# Shaping a minibinder for a RatA family toxin

The site poses a problem of mixed chemistry: oily side chains, which favor burial, lie alongside charged ones, which resist it. It belongs to a type II toxin-antitoxin system RatA family toxin from Parvibaculaceae, and the binder is a helical protein of 64 residues.

Target sequence, possibly a single domain: MRNFHTTYRMPYGADEMFALAADIETYPEFVPLCEKATVHSRSDEGEGREFLEASLVVGYAQLGIHETFVSDVTLDPAGRHIHVFSNKGPVKHLETNWYFHDLDDGSSEIEFAVTYRMRHMPLQLVVGMMFEKAFEKIANAFRARANALYGEHPELGQEATA

Starting binder: SEEEARQERYDRSLLVVVLAMIYLVTEDGDGVDSPEMRRILAPALDVARELIRRLEEARARRAQ

Modelled complex:
């Protein structure tokens, strides 16, 4: 069992970044290599918590390959927390936790923790070597998406002054 | 066999994972030629080559 834990500074508040991350069906619009995202079921777990069965189609189009990765997702807006679990496909175990923390200046910090065991031991070693750079690219995609959704917007600014 | 079919499905998903990780670490191009990046990429490429070989062998066995 291997672990990876890091944080990412985000230019918007924790609730905004949680909402962006929780909207899984939009991932193909901005997440690198994500070709499709499907929520297969959604259960209300009380107090705003939701349980999703979801899948992502991840592909590298230049090689003509893609695979579907299925996960169980728990969304907890009150706790500003997302939990992802899978034991299917390439993993014997994959557990991801996202925690969203407000900072004093109106920005936020995403705490990102992964616990994993791959079905292929050589891959498990090399994946760990790549996590920091790979997830930095994904975090940059989230920042870019957040700017598109929450950045200065003439219509929003005009509406606020009216 | 069922075991071979299951292993092939795993190998395909593992290949997609390693290729996705390689893509993500090389996307911007700034660090592609650095010694640090080469140390990371060499073993990842070895894993990718081995998985490709295994999948090609499995395909060949089925095609006969």

All structures and binding effects here are computed rather than measured. Each mutant is built from and compared with the working design, the best so far.

## 1. Positions 17, 20 and 47

Problem: The binder takes phenylalanine in place of Val17, threonine in place of Ala20 and tyrosine in place of Val47. Val17 touches target Phe69, Pro90 and Leu123, Ala20 grazes target Leu33 and Val58, and Val47 meets target Pro122, Leu123 and Val126. Is binding tighter or looser?

Solution: Looser, the prediction says. Binder Phe17 reaches target Met118 and Val127 but leaves Phe69 and Leu123, Thr20 touches target Leu33, and Tyr47 hydrogen-bonds to target His120 while losing Pro122 and Val126. The rings may be too bulky to preserve the original fit.

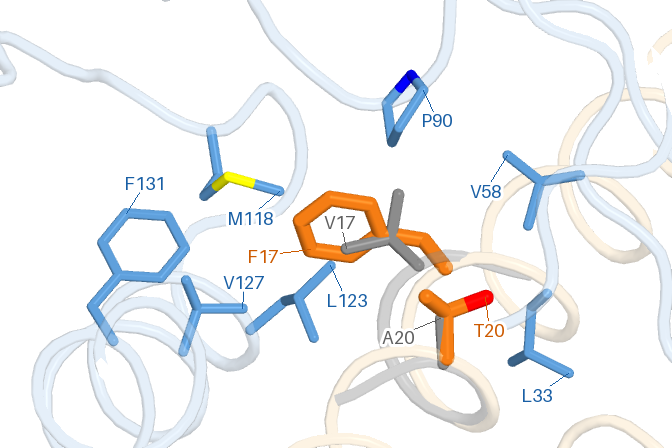
Phenylalanine in place of Val17 and threonine in place of Ala20 near target Leu33, Pro90 and Met118, with old side chains gray, new ones orange and target residues blue. Here and below, any dashes link polar atoms that lie close in one sampled model; a bond that most other predictions lack is treated as absent in the text.

## 2. Positions 14, 19 and 43

Problem: What is expected of tryptophan in place of both Leu14 and Leu19, with leucine in place of Pro43? Leu14 contacts target Pro90, His120 and Leu123, Leu19 target Leu63, and Pro43 target Val126 and Met129.

Solution: Binding is likely impaired. Binder Trp19 adds target Ile65 and Leu43 keeps only target Val126, while Trp14 exchanges all its former partners for target Met118. Tryptophan may be oversized at 14.

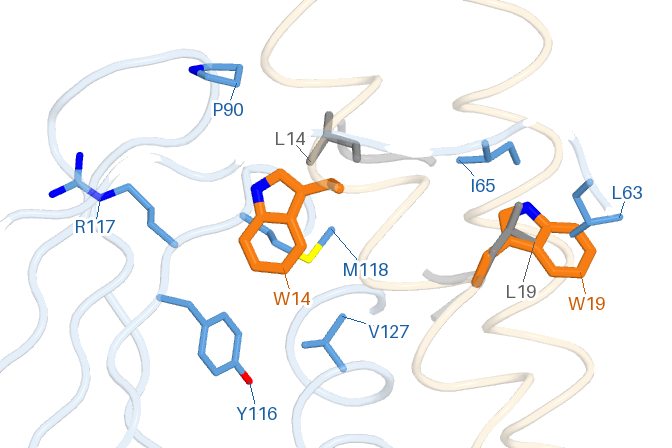
Tryptophan in place of Leu14 and Leu19, near target Leu63, Ile65 and Met118.

## 3. Positions 21 and 25

Problem: Met21 lies against target Val127, Met130, Phe131 and Ala134, and Val25 against target Met130, Lys133 and Ala134. What follows from arginine in place of Met21 and phenylalanine in place of Val25?

Solution: Probably much weaker engagement, with no reliable placement of the binder. Burying a charge in this oily patch is a plausible cost, as is crowding at 25.

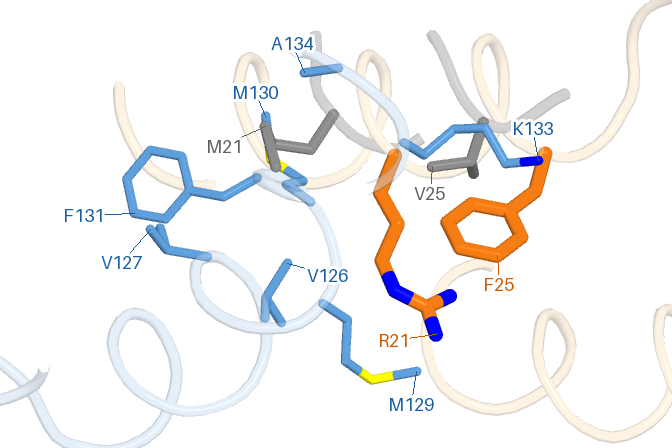
Arginine in place of Met21 and phenylalanine in place of Val25, near target Met130, Phe131 and Ala134.

## 4. Positions 20 and 22

Problem: Ala20 only brushes target Leu33 and Val58, and Ile22 target Met130. Could arginine in place of Ala20 and glutamate in place of Ile22 cost some grip?

Solution: Yes, the predicted grip loosens sharply, and the docking is uncertain. Light contact need not mean spare room, especially for charges beside nonpolar groups.

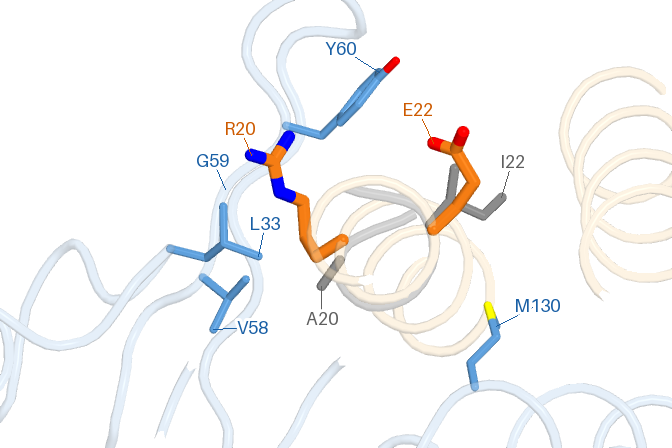
Arginine in place of Ala20 and glutamate in place of Ile22, near target Leu33, Val58 and Met130.

## 5. Positions 21 and 23

Problem: Are valine in place of Met21 and isoleucine in place of Tyr23 likely to hurt? Met21 fills the target's patch around Phe131, and Tyr23 rests on target Leu33 and Tyr60.

Solution: Yes, they likely hurt a great deal, and no dependable complex emerges. Both replacements are oily, but their shorter, branched side chains may not reach far enough.

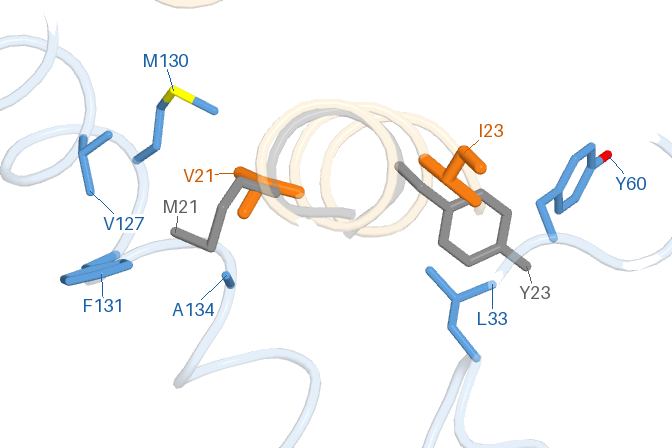
Valine in place of Met21 and isoleucine in place of Tyr23, near target Tyr60 and Phe131.

## 6. Positions 43 and 44

Problem: Pro43 touches target Val126 and Met129, and Ala44 target Met130. Does alanine in place of Pro43, with leucine in place of Ala44, tighten or loosen binding?

Solution: Modelled binding is far looser, and the binder's position is unresolved. Leucine may not fit where a methyl group meets target Met130.

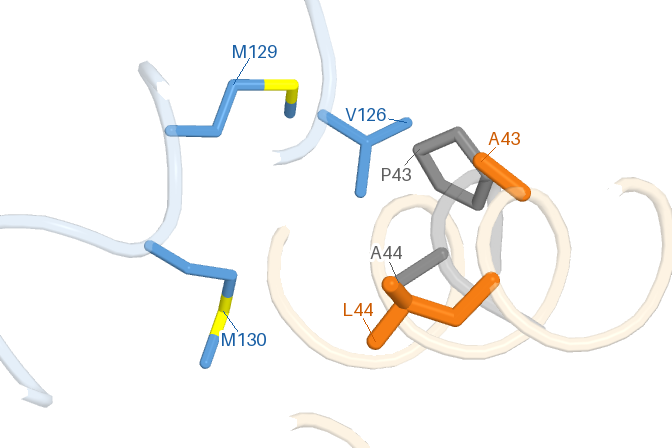
Alanine in place of Pro43 and leucine in place of Ala44, near target Val126, Met129 and Met130.

## 7. Positions 22, 23 and 25

Problem: What is expected of valine in place of Ile22, arginine in place of Tyr23 and alanine in place of Val25? Ile22 skims target Met130, Tyr23 contacts target Leu33 and Tyr60, and Val25 target Met130, Lys133 and Ala134.

Solution: Binding is likely impaired, and no trustworthy arrangement appears. Trimming two side chains and removing a ring presumably leaves less nonpolar surface to bury.

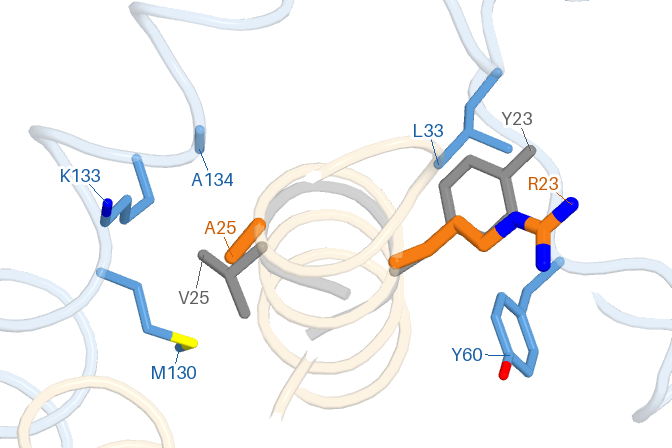
Arginine in place of Tyr23 and alanine in place of Val25, near target Leu33, Tyr60 and Ala134.

## 8. Positions 23 and 40

Problem: Tyr23 meets target Leu33 and Tyr60, and Ile40 covers target Met129 and Met130. How do glutamate in place of Tyr23 and lysine in place of Ile40 affect engagement?

Solution: It probably weakens. Binder Glu23 keeps the same neighbors, while Lys40 loses target Met130. Neither gains a salt bridge, which may leave the cost of shedding water unpaid.

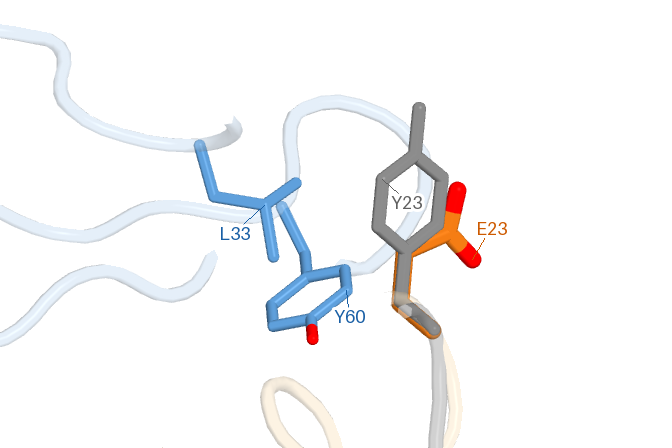
Glutamate in place of Tyr23, beside target Leu33 and Tyr60.

## 9. Positions 12 and 44

Problem: Arg12 forms a salt bridge with target Glu67, and Ala44 touches target Met130. Could tyrosine in place of Arg12 and arginine in place of Ala44 loosen the grip?

Solution: Yes, the computed grip is far weaker, with no credible docking. Tyrosine cannot supply the charge pair, and arginine, like leucine, may overfill position 44.

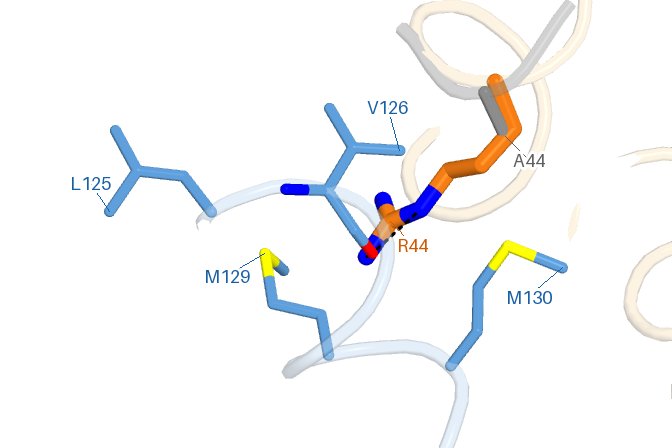
Arginine in place of Ala44, near target Val126, Met129 and Met130.

## 10. Positions 21 and 45

Problem: Met21 contacts target Val127, Met130, Phe131 and Ala134, while Leu45 has no lasting target partner. Are phenylalanine in place of Met21 and glycine in place of Leu45 likely to hurt?

Solution: No, they should help, and this mutant becomes the working design. Binder Phe21 keeps those partners and adds target Phe135, Gly45 makes no lasting contact, and Leu24 gains a backbone hydrogen bond to target Lys137. A large, uncharged ring plausibly fills this patch better, though the two substitutions are not separated.

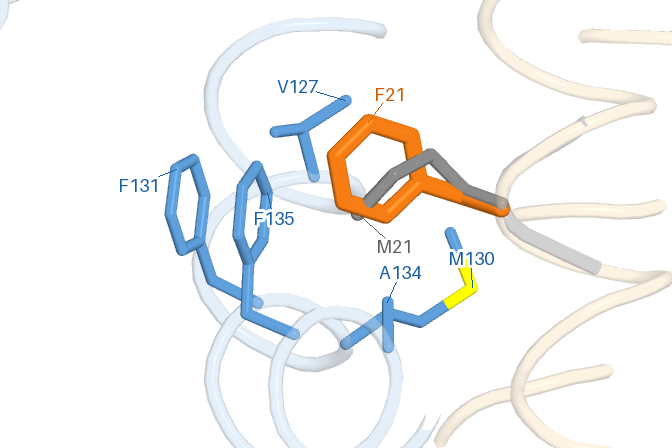
Phenylalanine in place of Met21, among target Val127, Met130, Phe131 and Phe135.

## 11. Positions 10, 22 and 37

Problem: Tyr10 leans on target Arg119, Ile22 grazes target Met130, and Met37 touches target Lys133. Is binding tighter or looser with phenylalanine in place of Tyr10 and leucine in place of both Ile22 and Met37?

Solution: Much looser, by prediction, and the complex is poorly defined. The known contacts do not explain so large a loss from such conservative substitutions.

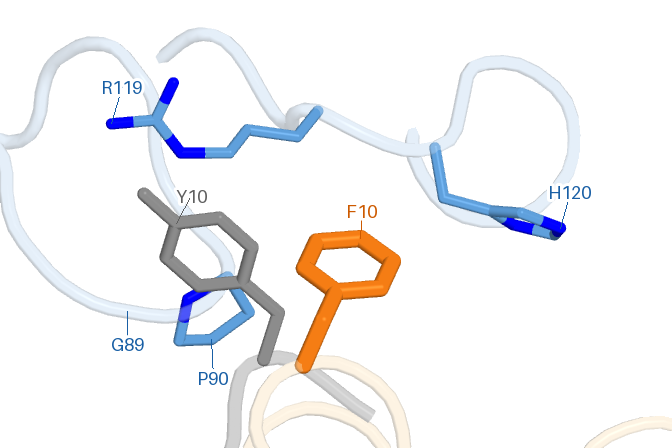
Phenylalanine in place of Tyr10, near target Pro90, Arg119 and His120.

## 12. Positions 17 and 43

Problem: What is expected of tyrosine in place of Val17 and isoleucine in place of Pro43? Val17 sits against target Phe69, Pro90 and Leu123, and Pro43 beside the target's helix around Val126.

Solution: Binding is likely severely impaired, with no convincing placement. Both mutants with a ring at 17 fare worse, which hints at limited room.

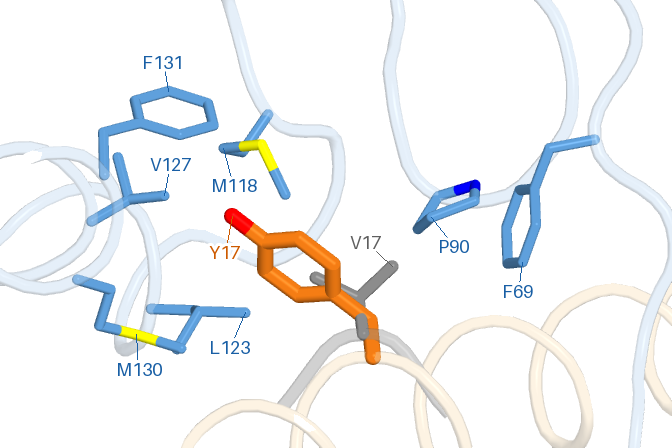
Tyrosine in place of Val17, near target Phe69, Pro90 and Leu123.

## 13. Positions 24, 25 and 40

Problem: The mutant has histidine in place of Leu24, threonine in place of Val25 and methionine in place of Ile40. Leu24 meets target Pro32, Ala134, Lys137 and Ile138, Val25 target Met130, Lys133 and Ala134, and Ile40 target Met129 and Met130. What happens to engagement?

Solution: It is probably far weaker, and the binding geometry stays unsettled. Polar groups at 24 and 25 may suit their mostly oily neighbors poorly.

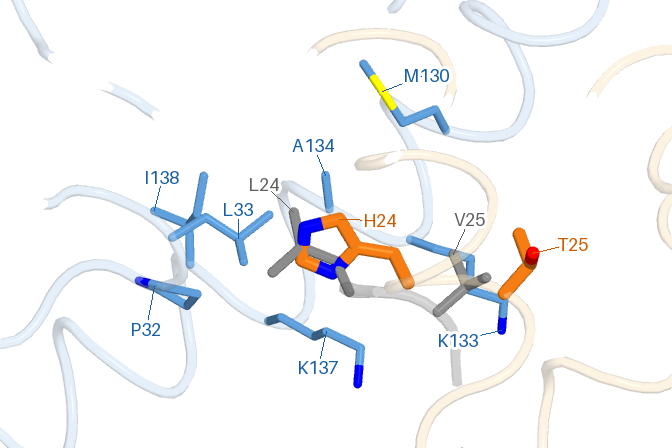
Histidine in place of Leu24 and threonine in place of Val25, near target Pro32, Ala134 and Ile138.

## 14. Positions 28 and 40

Problem: Asp28, in the binder's loop, pairs with target Lys137, and Ile40 covers target Met129 and Met130. Could tryptophan in place of Asp28 and methionine in place of Ile40 cost some grip?

Solution: Yes, the predicted grip slackens greatly, leaving no reliable structure of the complex. Removing the salt bridge is a plausible cause, but Met40, shared with the previous mutant, may also contribute.

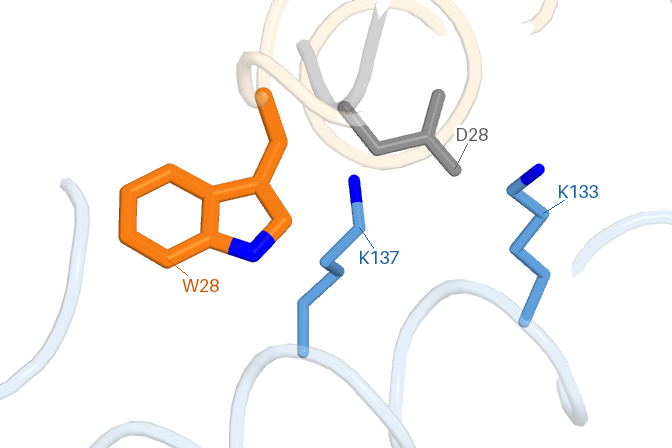
Tryptophan in place of Asp28, laid onto the earlier design's pose near target Lys133 and Lys137.

## 15. Positions 16 and 18

Problem: Val16 contacts the target's strands at Val58, Ile65, His66, Glu67 and Phe69, and Val18 touches target Leu123. Are alanine in place of Val16 and leucine in place of Val18 likely to hurt?

Solution: No, they should help, and both pass into the working design. Binder Ala16 retains only target Glu67 and Phe69, and Leu18 keeps target Leu123. Binder Ala20 gains a backbone hydrogen bond to target Tyr60, and Ile22 settles on target Met130, though Arg12 and Val17 lose some packing. The helix may seat better, and both new residues favor helices more than valine does.

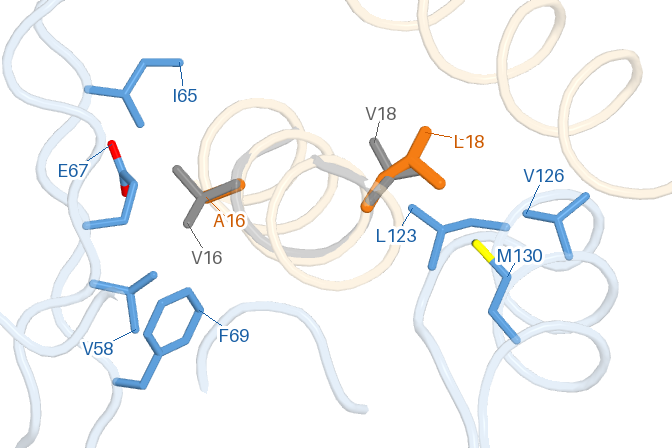
Alanine in place of Val16 and leucine in place of Val18, near target Glu67, Phe69 and Leu123.

## 16. Positions 19, 25 and 43

Problem: Leu19 now touches target Tyr60 and makes a backbone hydrogen bond to it, Val25 meets target Met130, Lys133 and Ala134, and Pro43 target Val126. Do tryptophan in place of Leu19, aspartate in place of Val25 and arginine in place of Pro43 tighten or loosen binding?

Solution: They are predicted to loosen it greatly, and the docking is doubtful. Despite target Lys133 nearby, aspartate may be costly to bury against Met130 and Ala134.

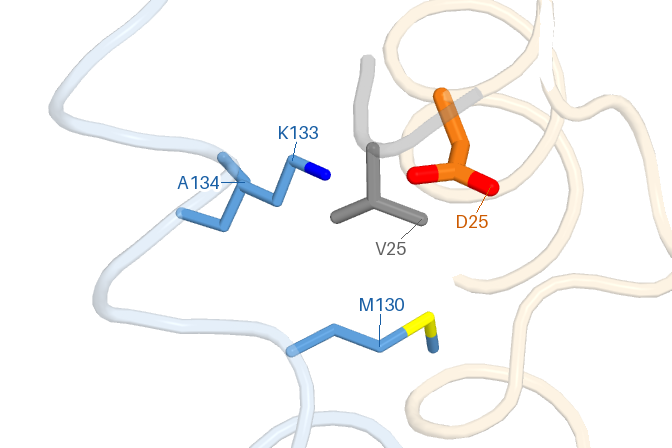
Aspartate in place of Val25, laid onto the earlier design's pose near target Met130, Lys133 and Ala134.

## 17. Positions 14, 30 and 43

Problem: What is expected of glutamine in place of Leu14, glutamate in place of Asp30 and leucine in place of Pro43? Leu14 contacts target Pro90, His120 and Leu123, Asp30 has no persistent partner, and Pro43 touches target Val126.

Solution: Binding is likely improved, and the working design takes all three. Binder Gln14 keeps leucine's neighbors and hydrogen-bonds to the backbone of target His120, Glu30 makes a backbone hydrogen bond with target Lys133, and Leu43 shifts to target Met129. Binder Phe21 loses target Phe135. The added hydrogen bonds may explain the gain; Leu43 also appears in the poorer mutant 2, so its role is unclear.

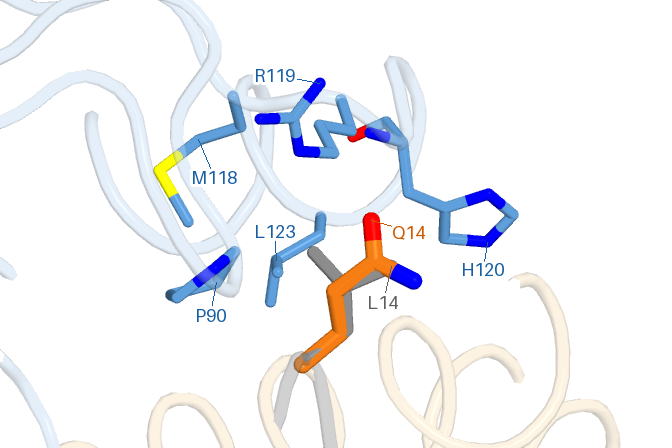
Glutamine in place of Leu14, near target Pro90, His120 and Leu123.

## 18. Positions 24 and 43

Problem: Leu24 lies against target Pro32, Ala134, Lys137 and Ile138, and Leu43 against target Met129. How do tyrosine in place of Leu24 and glutamate in place of Leu43 affect engagement?

Solution: It probably weakens. Binder Tyr24 keeps those neighbors but trades a backbone hydrogen bond with target Lys137 for one to the backbone of target Pro32. Glu43 still touches target Met129. Polar groups may again be a poor match for oily partners.

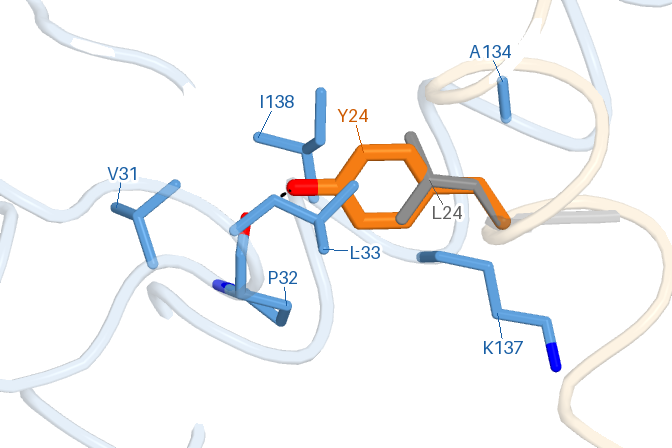
Tyrosine in place of Leu24, near target Pro32, Lys137 and Ile138.

## What the target wants

The best design is mutant 17, which also carries the substitutions of mutants 10 and 15. It is predicted to bind far better than the start, with a confidently modelled interface.

Final binder: SEEEARQERYDRSQLAVLLAFIYLVTEDGEGVDSPEMRRILALAGDVARELIRRLEEARARRAQ

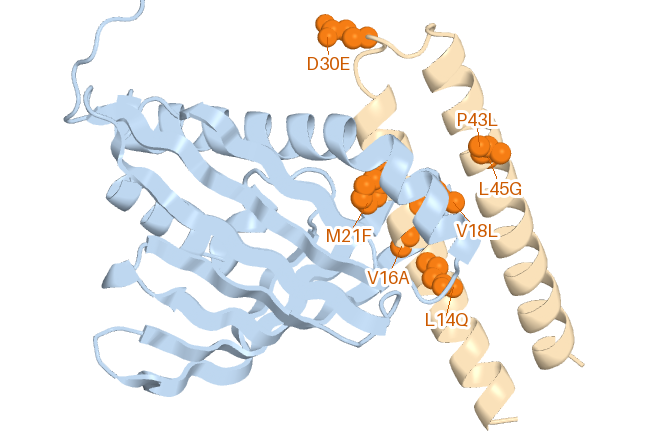
The final complex, with the target pale blue, the binder pale orange and side chains that differ from the start as orange spheres.

The predictions favor a nonpolar core on the binder's first helix: a large ring at 21 against target Val127, Met130 and Phe131, aliphatic Leu24 and Val25 around target Ala134, and Tyr23 on target Leu33. They favor small residues at 16 and 20, valine at 17 and leucine at 18. On the second helix, Ile40 and a small Ala44 cover target Met130, with Leu43 and Val47 alongside.

Polar groups are favored where they have a partner: binder Arg12 with target Glu67, Gln14 with the backbone of target His120, Asp28 with target Lys137, and Glu30 with target Lys133.

The predictions discourage charges in the oily core, rings at 17, bulk at 20 or 44, and removal of either salt bridge. Because every mutant combines substitutions, these preferences remain inferences.